Engineer: The target is an ABM domain-containing protein.

Target sequence: MTVEYIRYRIAEPDRRTAFEKAYAAAASHLYAAPQCLAYELSRGVEEPERYVLRIEWSSVHDHEQGFRHGPHFPPFLAEIRPYAGDVEEMTHYERTLVVDKRRM

Starting minibinder: SISLEEAERIARRLIRRARRVNPRKAREYERFLRRLRRRDPRLYREAVEGLESVVEDPSKALDVMVRLGKVLSSDEKAYFQNFVDSLLESLQ

Folding the sequences together gives this model.
Amino acid sequence: MTVEYIRYRIAEPDRRTAFEKAYAAAASHLYAAPQCLAYELSRGVEEPERYVLRIEWSSVHDHEQGFRHGPHFPPFLAEIRPYAGDVEEMTHYERTLVVDKRRM
Amino acid sequence: SISLEEAERIARRLIRRARRVNPRKAREYERFLRRLRRRDPRLYREAVEGLESVVEDPSKALDVMVRLGKVLSSDEKAYFQNFVDSLLESLQ
Repeated sequence: MTVEYIRYRIAEPDRRTAFEKAYAAAASHLYAAPQCLAYELSRGVEEPERYVLRIEWSSVHDHEQGFRHGPHFPPFLAEIRPYAGDVEEMTHYERTLVVDKRRM
Repeated sequence: SISLEEAERIARRLIRRARRVNPRKAREYERFLRRLRRRDPRLYREAVEGLESVVEDPSKALDVMVRLGKVLSSDEKAYFQNFVDSLLESLQ
């Protein structure tokens, strides 16, 4: 399982509500994609102009070959395209065994 | 890196693609590329390579926009993003 982090800086305060709404719309295309297992957009506490999107993909292959070449990527891209220039970081991580599953 | 001469050949092909979708916008993209070439020939070549890579593999569109967005000015970013949009539309 691969986790993707996309970090944004939305410098203008009046763009932030529009950004969150754009991602709410884009999220429907992530939800429709079977390769996407989870997504979460978080706003910075210390730096409220900054956001991090966390996306869980079933695998790097499924993300890059499935989602990116599939029917849900173009409409997802269309929603977030106005904010592509605000991205500060876009990277993948492999999840380690250091996870908390104690909700049993 | 591609040569400046090769970049200009690629740029002409990309403009022809965009013109089929929207001739007015294609004139704006041509002016954008000309201005970029004058101010920063290395960045011009990078932008042209990025645009060509989107035509070759549309799945790279976000990566290309992020990379170029970090080095283009605000006005240039807007033209670049619109150019990417036109190229993606031309592939449909």

Analyst: All structures and binding outcomes here are computed predictions, not measurements.

Engineer: The first candidate is D57->L + D63->L + K77->A. Binder D57 hydrogen-bonds to target H69, D63 forms a salt bridge with target R68, and K77 grazes target G85. How does it compare with the start?

Analyst: It is predicted to bind worse, with no reliable placement on the target. Losing two polar links is a plausible cause, though the swaps can't be judged separately. The start remains the incumbent, our best design so far.

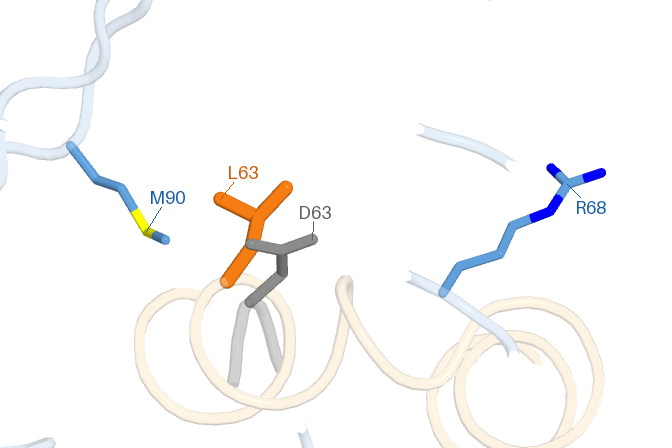
D63->L is shown near target R68 and M90, with the old side chain gray, the new one orange and target residues blue. Here and below, any dashes link polar atoms that lie close in one sampled model; the discussion ignores those that don't recur across predictions.

Engineer: Binder R34, in helix 2, has no lasting target contact. Would R34->K hurt binding?

Analyst: No, likely no real effect. Lysine keeps the charge and doesn't engage the target either. The incumbent stays.

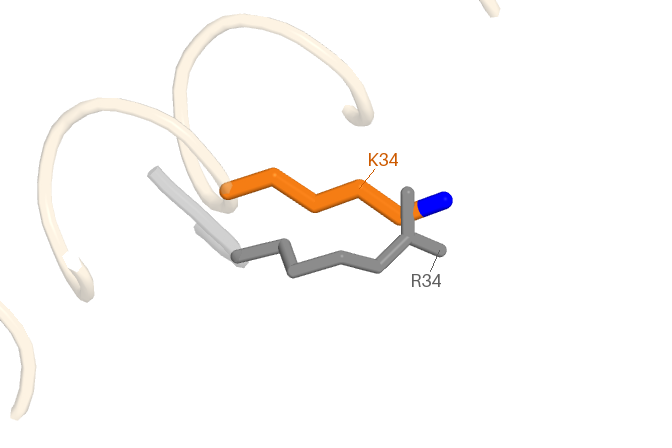
R34->K is shown, with no target residue close enough to draw.

Engineer: In helix 4, S59 rests against target R68 and H69, its backbone hydrogen-bonding to that arginine. Binder M65 lies on target L77, R81 and A84, and K70 skims target V87 and E88. What's the outcome of S59->Q + M65->V + K70->R?

Analyst: A predicted reduction in binding, so we drop it. No clear bound arrangement emerges. Glutamine may crowd its neighbours, or valine may suit the helix poorly.

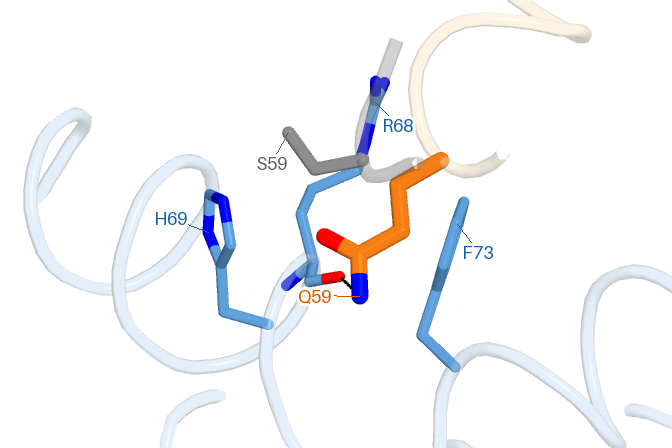
S59->Q is shown with target R68, H69 and F73.

Engineer: Does S59->G alone, removing the side chain beside target R68 and H69, improve recognition?

Analyst: Yes, predicted recognition improves. Glycine gives up the packing but keeps the backbone hydrogen bond to target R68, suggesting that this spot favors a close backbone approach. This becomes the incumbent.

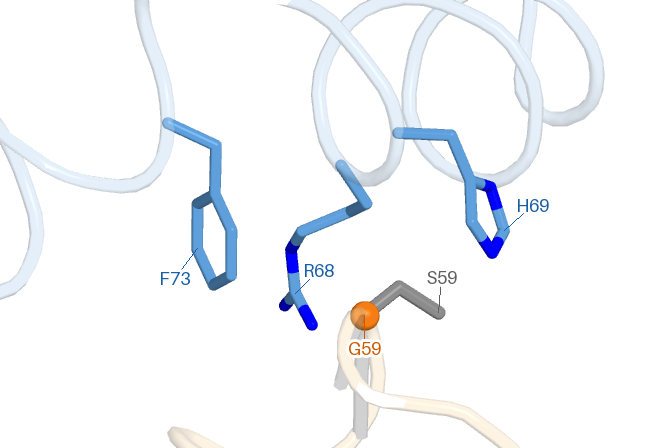
S59->G is shown with target R68, H69 and F73.

Engineer: Binder G59 has that backbone bond, while P58 only brushes target F73 and G69 brushes target G85. Following P58->M + G59->I + G69->S, how does binding compare?

Analyst: It is predicted to be far worse than the incumbent's, with no dependable pose. Branched isoleucine may obstruct the approach to target R68, but either other swap could contribute. None is kept.

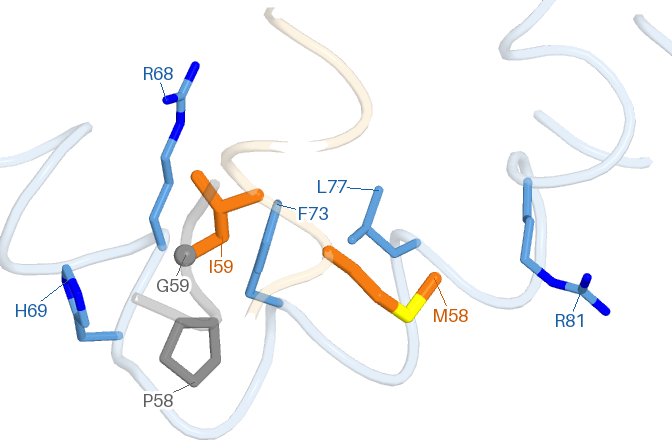
G59->I and P58->M are shown with target R68, H69, F73, L77 and R81.

Engineer: Would R45->I hurt? That arginine, in binder helix 3, makes no consistent contact with the target.

Analyst: No, predicted binding is about the same. Isoleucine also stays out of the interface, which probably explains it. We keep the arginine.

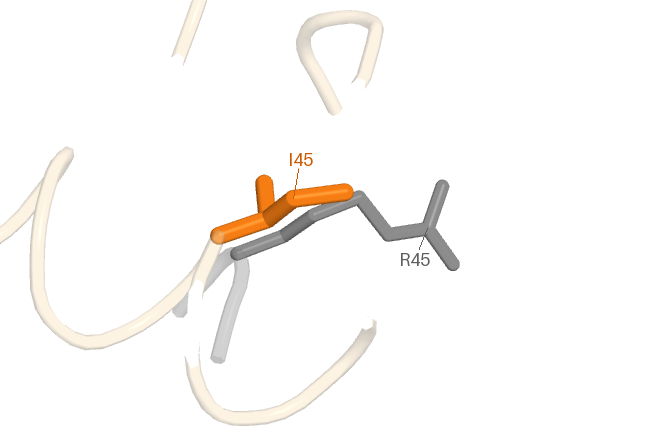
R45->I is shown, with no target residue within drawing range.

Engineer: What comes of P58->M + G59->Q, replacing the proline that grazes target F73 and the glycine bonded to target R68?

Analyst: A large predicted reduction, and the incumbent stands. The binder finds no convincing placement. Bulk at 59 is again a suspect, but so is losing proline at the start of helix 4.

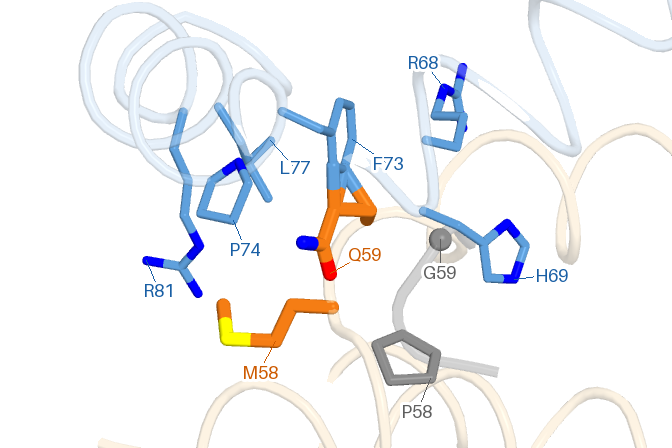
G59->Q and P58->M are shown with target R68, H69, F73, P74, L77 and R81.

Engineer: Binder A61 lightly touches target L77. D85, in binder helix 5, lies against target R81 and forms a salt bridge with it. Does A61->K + D85->Y improve recognition?

Analyst: No, predicted recognition worsens sharply, and the pair is discarded. There is no trustworthy pose to inspect, but removing a salt bridge and putting a charge near a target leucine could both be costly.

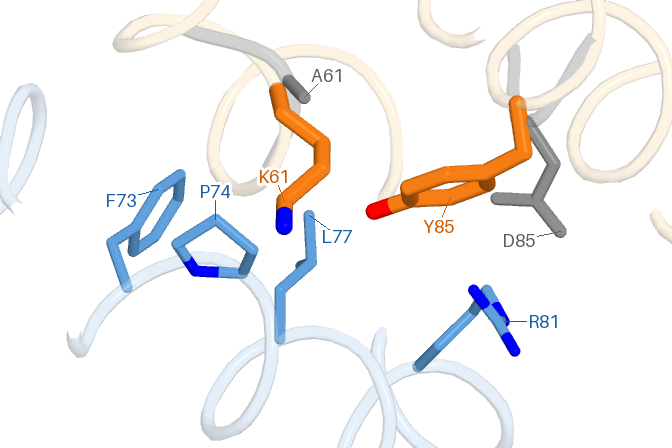
D85->Y and A61->K are laid onto the earlier design's pose, beside target F73, P74, L77 and R81.

Engineer: G59->R + D85->N changes the glycine bonded to target R68 and the aspartate paired with target R81. How does that compare with the incumbent?

Analyst: It is expected to bind far worse, again without a settled pose, so neither swap stays. Both make the binder more positive near a target arginine, which may be unfavorable.

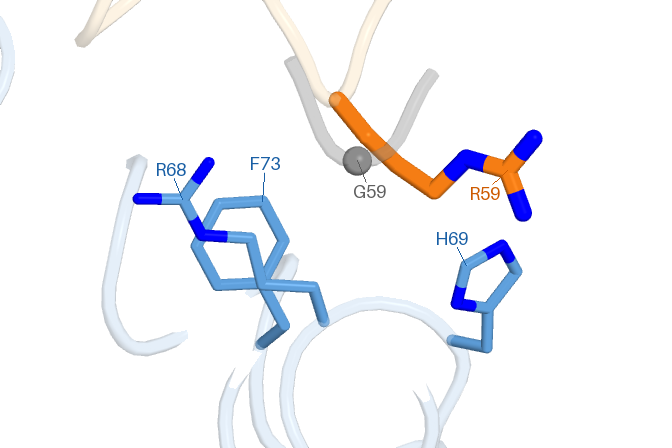
G59->R is shown with target R68, H69 and F73.

Engineer: In helix 4, binder L62 nestles among target F73, L77, I80 and M90. Would L62->W hurt?

Analyst: No, it is actually predicted to help. Tryptophan keeps those partners and adds target R68, A84 and V87, while binder V66 gains contact with target M90. The broad ring seems to fill a mostly hydrophobic hollow that leucine only partly occupies. W62 joins G59 in the incumbent.

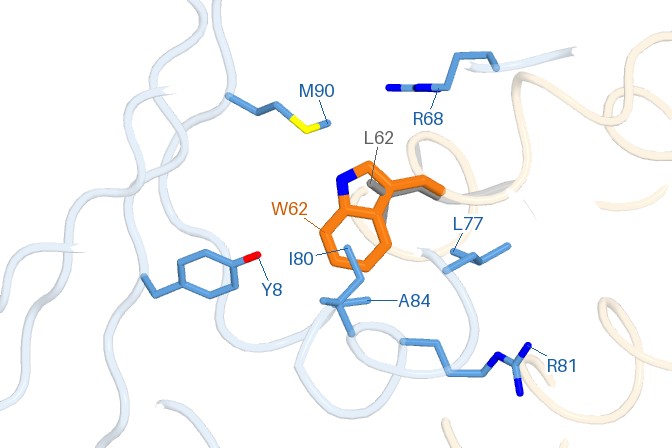
L62->W is shown with target Y8, R68, L77, I80, R81, A84 and M90.

Engineer: Binder M65 now leans on target L77 and R81. What's the binding outcome of M65->R?

Analyst: A steep predicted reduction, so methionine stays. No well-defined complex appears. A positive charge probably sits badly between the target's hydrophobic leucine and its own arginine.

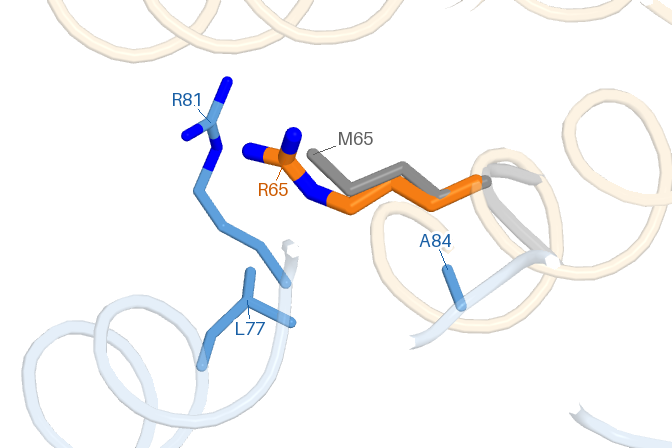
M65->R is shown with target L77, R81 and A84.

Engineer: Does D63->I, replacing the aspartate that pairs with target R68, give better recognition?

Analyst: No, modelled recognition is far worse. Isoleucine settles against target R68 and M90, but that packing apparently can't make up for the salt bridge. Since this swap comes alone, it makes a direct case for keeping D63.

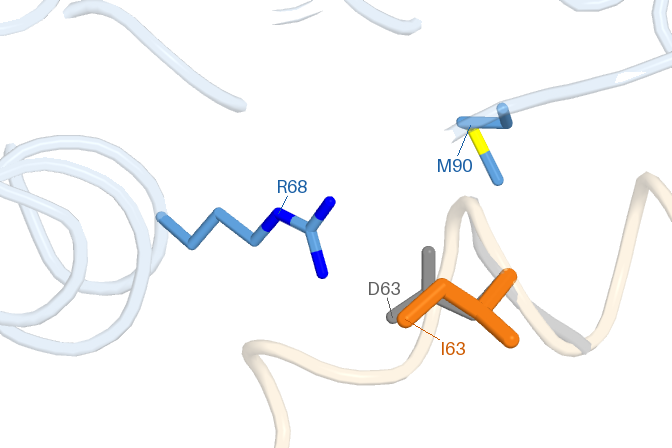
D63->I is shown with target R68 and M90.

Engineer: In helix 5, binder Q81 hydrogen-bonds to the backbone of target R81, and binder D85 pairs with that arginine's charge. How does Q81->Y + D85->Q compare?

Analyst: It is predicted to bind better and becomes the incumbent. Y81 lies against target R81 and A84. Q85 hydrogen-bonds to target R81 and the backbone of target P74, and touches target A78 and R81. Binder A61 also gains packing with target F73, and binder N82 a hydrogen bond to target R81. This wider network may outweigh the lost salt bridge, though neither swap can take sole credit.

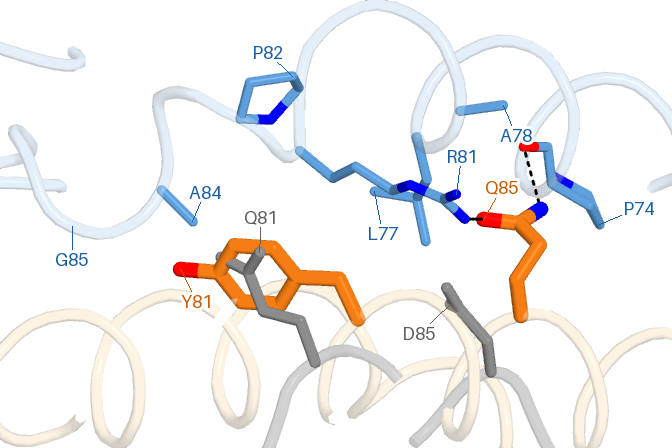
D85->Q and Q81->Y are shown with target P74, L77, A78, R81, P82, A84 and G85.

Engineer: Binder K70 donates a hydrogen bond to the backbone of target V87. Would K70->E hurt?

Analyst: Yes, it's predicted to hurt. Glutamate only skims target V87. It can't donate that bond, and nearby target D86 and E88 may repel it. Binder M65 gains contact with target L77, and Y81 bonds to the backbone of target G85, but these apparently don't compensate. K70 stays.

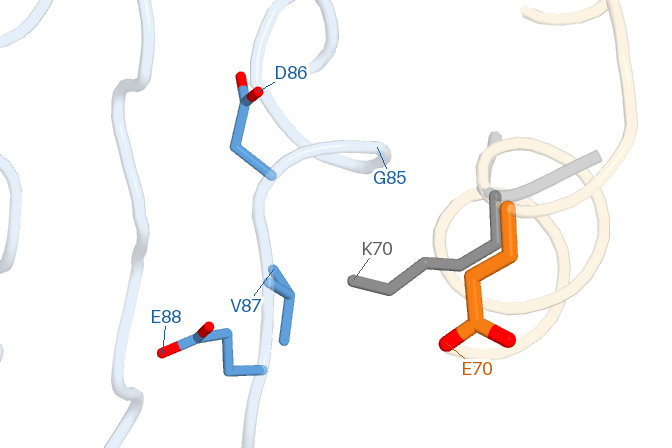
K70->E is shown with target G85, D86, V87 and E88.

Engineer: Binder A61 meets target F73, D63 pairs with target R68, and Q85 engages target P74, A78 and R81. What results from A61->D + D63->G + Q85->S?

Analyst: A large drop in predicted binding, with no credible pose, so the incumbent holds. The candidate puts a charge beside an aromatic ring, removes the salt-bridging aspartate and shortens a hydrogen-bonding side chain. Any of these could matter.

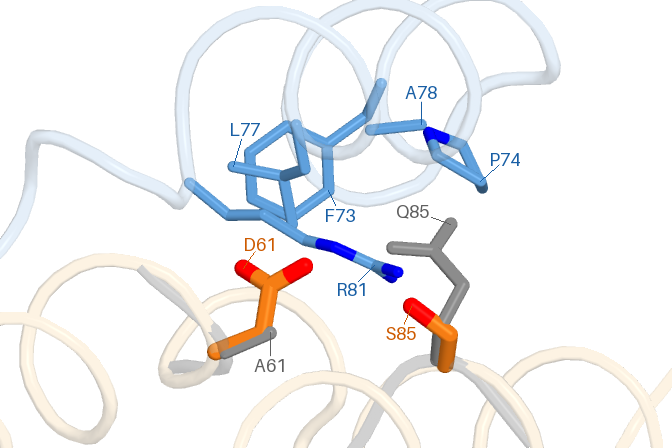
Q85->S and A61->D are overlaid on the earlier design's pose, with target F73, P74, L77, A78 and R81.

Engineer: Binder Y81 rests on target R81 and A84. Does Y81->I improve recognition?

Analyst: No, computed recognition worsens. Isoleucine retains target R81 but misses A84. Although binder M65 picks up target L77, Q85 loses its links to target P74 and A78. Tyrosine's longer, flat side chain may help seat this stretch of helix 5, and we keep it.

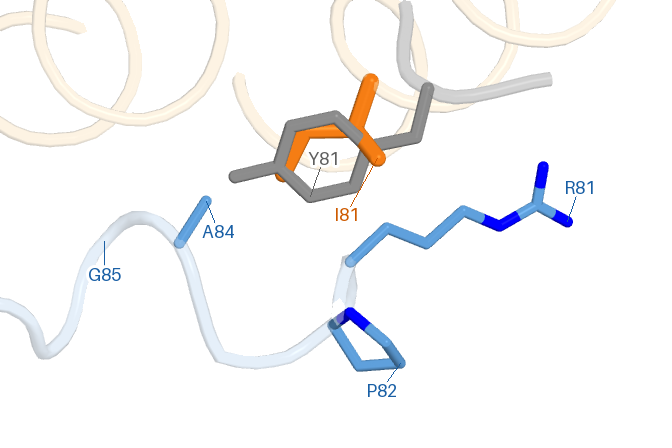
Y81->I is shown with target R81, P82, A84 and G85.

Engineer: Binder G59 bonds to target R68, W62 spans target F73, L77, I80, A84, V87 and M90, and Y81 covers target R81 and A84. After G59->Q + W62->M + Y81->L, how does binding compare?

Analyst: It is predicted to be far worse, and nothing carries forward. Q59 keeps the backbone bond and presses on target R68 and H69, while binder D57 loses its bond to that histidine. M62 reaches only target L77, I80 and M90. L81 touches only target R81, which binder Q85 lets go. Binder M65 gains target L77 and A84, but crowding at 59 and the loss of both rings plausibly outweigh that.

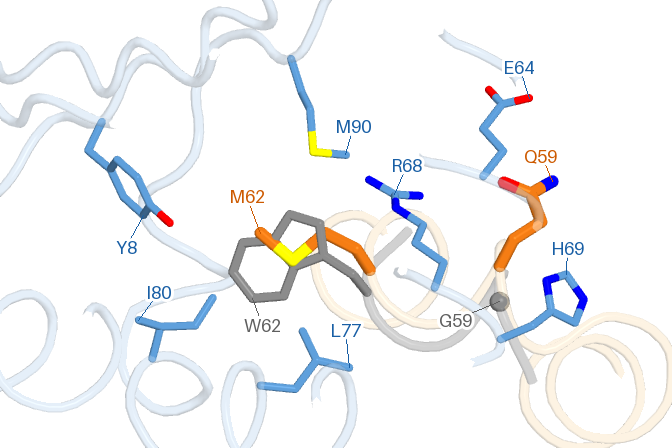
W62->M and G59->Q are shown with target Y8, E64, R68, H69, L77, I80 and M90.

Engineer: Would G59->R hurt by itself? The glycine offers only its backbone bond to target R68.

Analyst: Yes, it's predicted to hurt badly, so glycine stays. Arginine preserves that bond, adds one to target Q65, and lies against target Q65, R68 and H69. Yet binder D57 again loses its bond to target H69. A long side chain here seems to disrupt the neighbouring fit even while making contacts of its own.

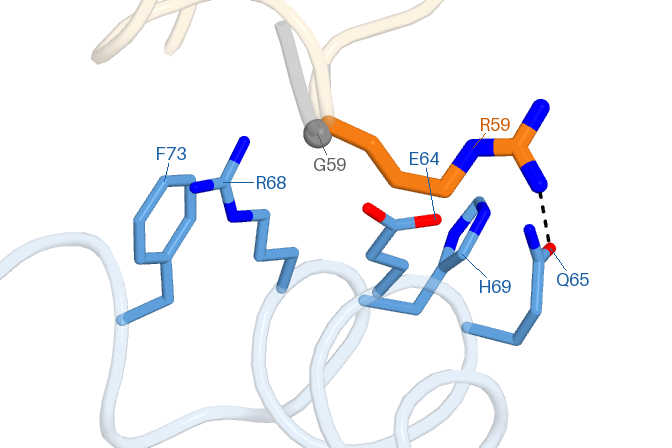
G59->R is shown with target E64, Q65, R68, H69 and F73.

Engineer: Binder R16 in helix 1 and S73 in a loop have no persistent target contacts, while M65 rests on target R81. What's the outcome of R16->E + M65->N + S73->I?

Analyst: A predicted improvement, making this the incumbent. E16 and I73 don't engage the target, and N65 only brushes target L77, R81 and A84. Binder Y81 gains packing with target P82 and a bond to the backbone of target G85, while Q85 loses its hold on target R81. These mixed changes don't clearly explain the gain or single out a swap.

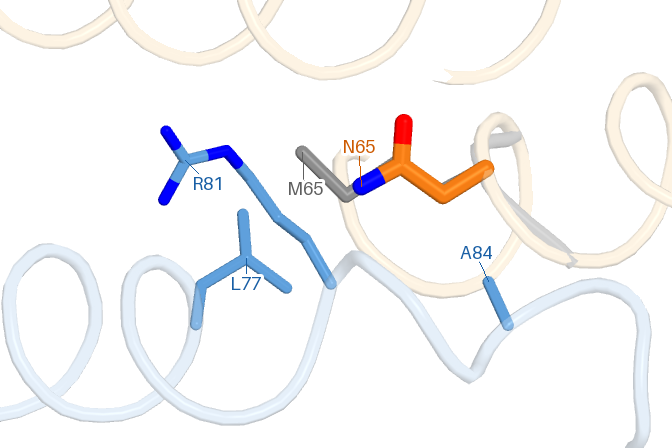
M65->N is shown with target L77, R81 and A84.

Engineer: Which design is best overall?

Analyst: This one, carrying R16->E + S59->G + L62->W + M65->N + S73->I + Q81->Y + D85->Q. It is predicted to bind far better than the start, with a confidently modelled interface.

Final sequence: SISLEEAERIARRLIERARRVNPRKAREYERFLRRLRRRDPRLYREAVEGLESVVEDPGKAWDVNVRLGKVLISDEKAYFYNFVQSLLESLQ

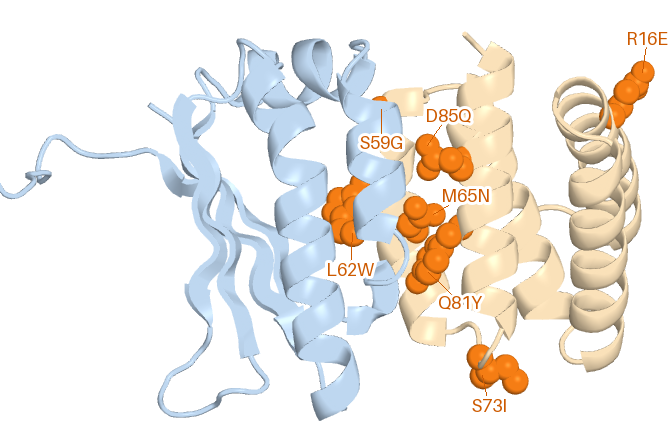
The final complex is shown with the target pale blue, the binder pale orange and side chains that differ from the start as orange spheres.

Engineer: What does this target want from a binder?

Analyst: The predictions favor a hydrophobic centre with polar links around it, carried mainly by binder helices 4 and 5. On helix 4, that means a large aromatic at 62 for the hollow around target L77, I80 and M90, flanked by nonpolar A61 and V66. Glycine is preferred at 59, with binder D57 free to reach target H69. Position 63 wants an acid for target R68, and 70 a donor such as lysine for the backbone of target G85 and V87.

On helix 5, they favor tyrosine at 81 against target R81, P82 and A84, together with glutamine at 85 reaching the backbone of target P74. Binder N82 bonds to target R81 and L88 rests on target P74, though neither is tested by a swap.

They argue against long side chains at 59, arginine at 65, an acid at 70, and isoleucine at 63 or 81. Extra contacts seem a poor trade when they cost an established link to target R68 or H69.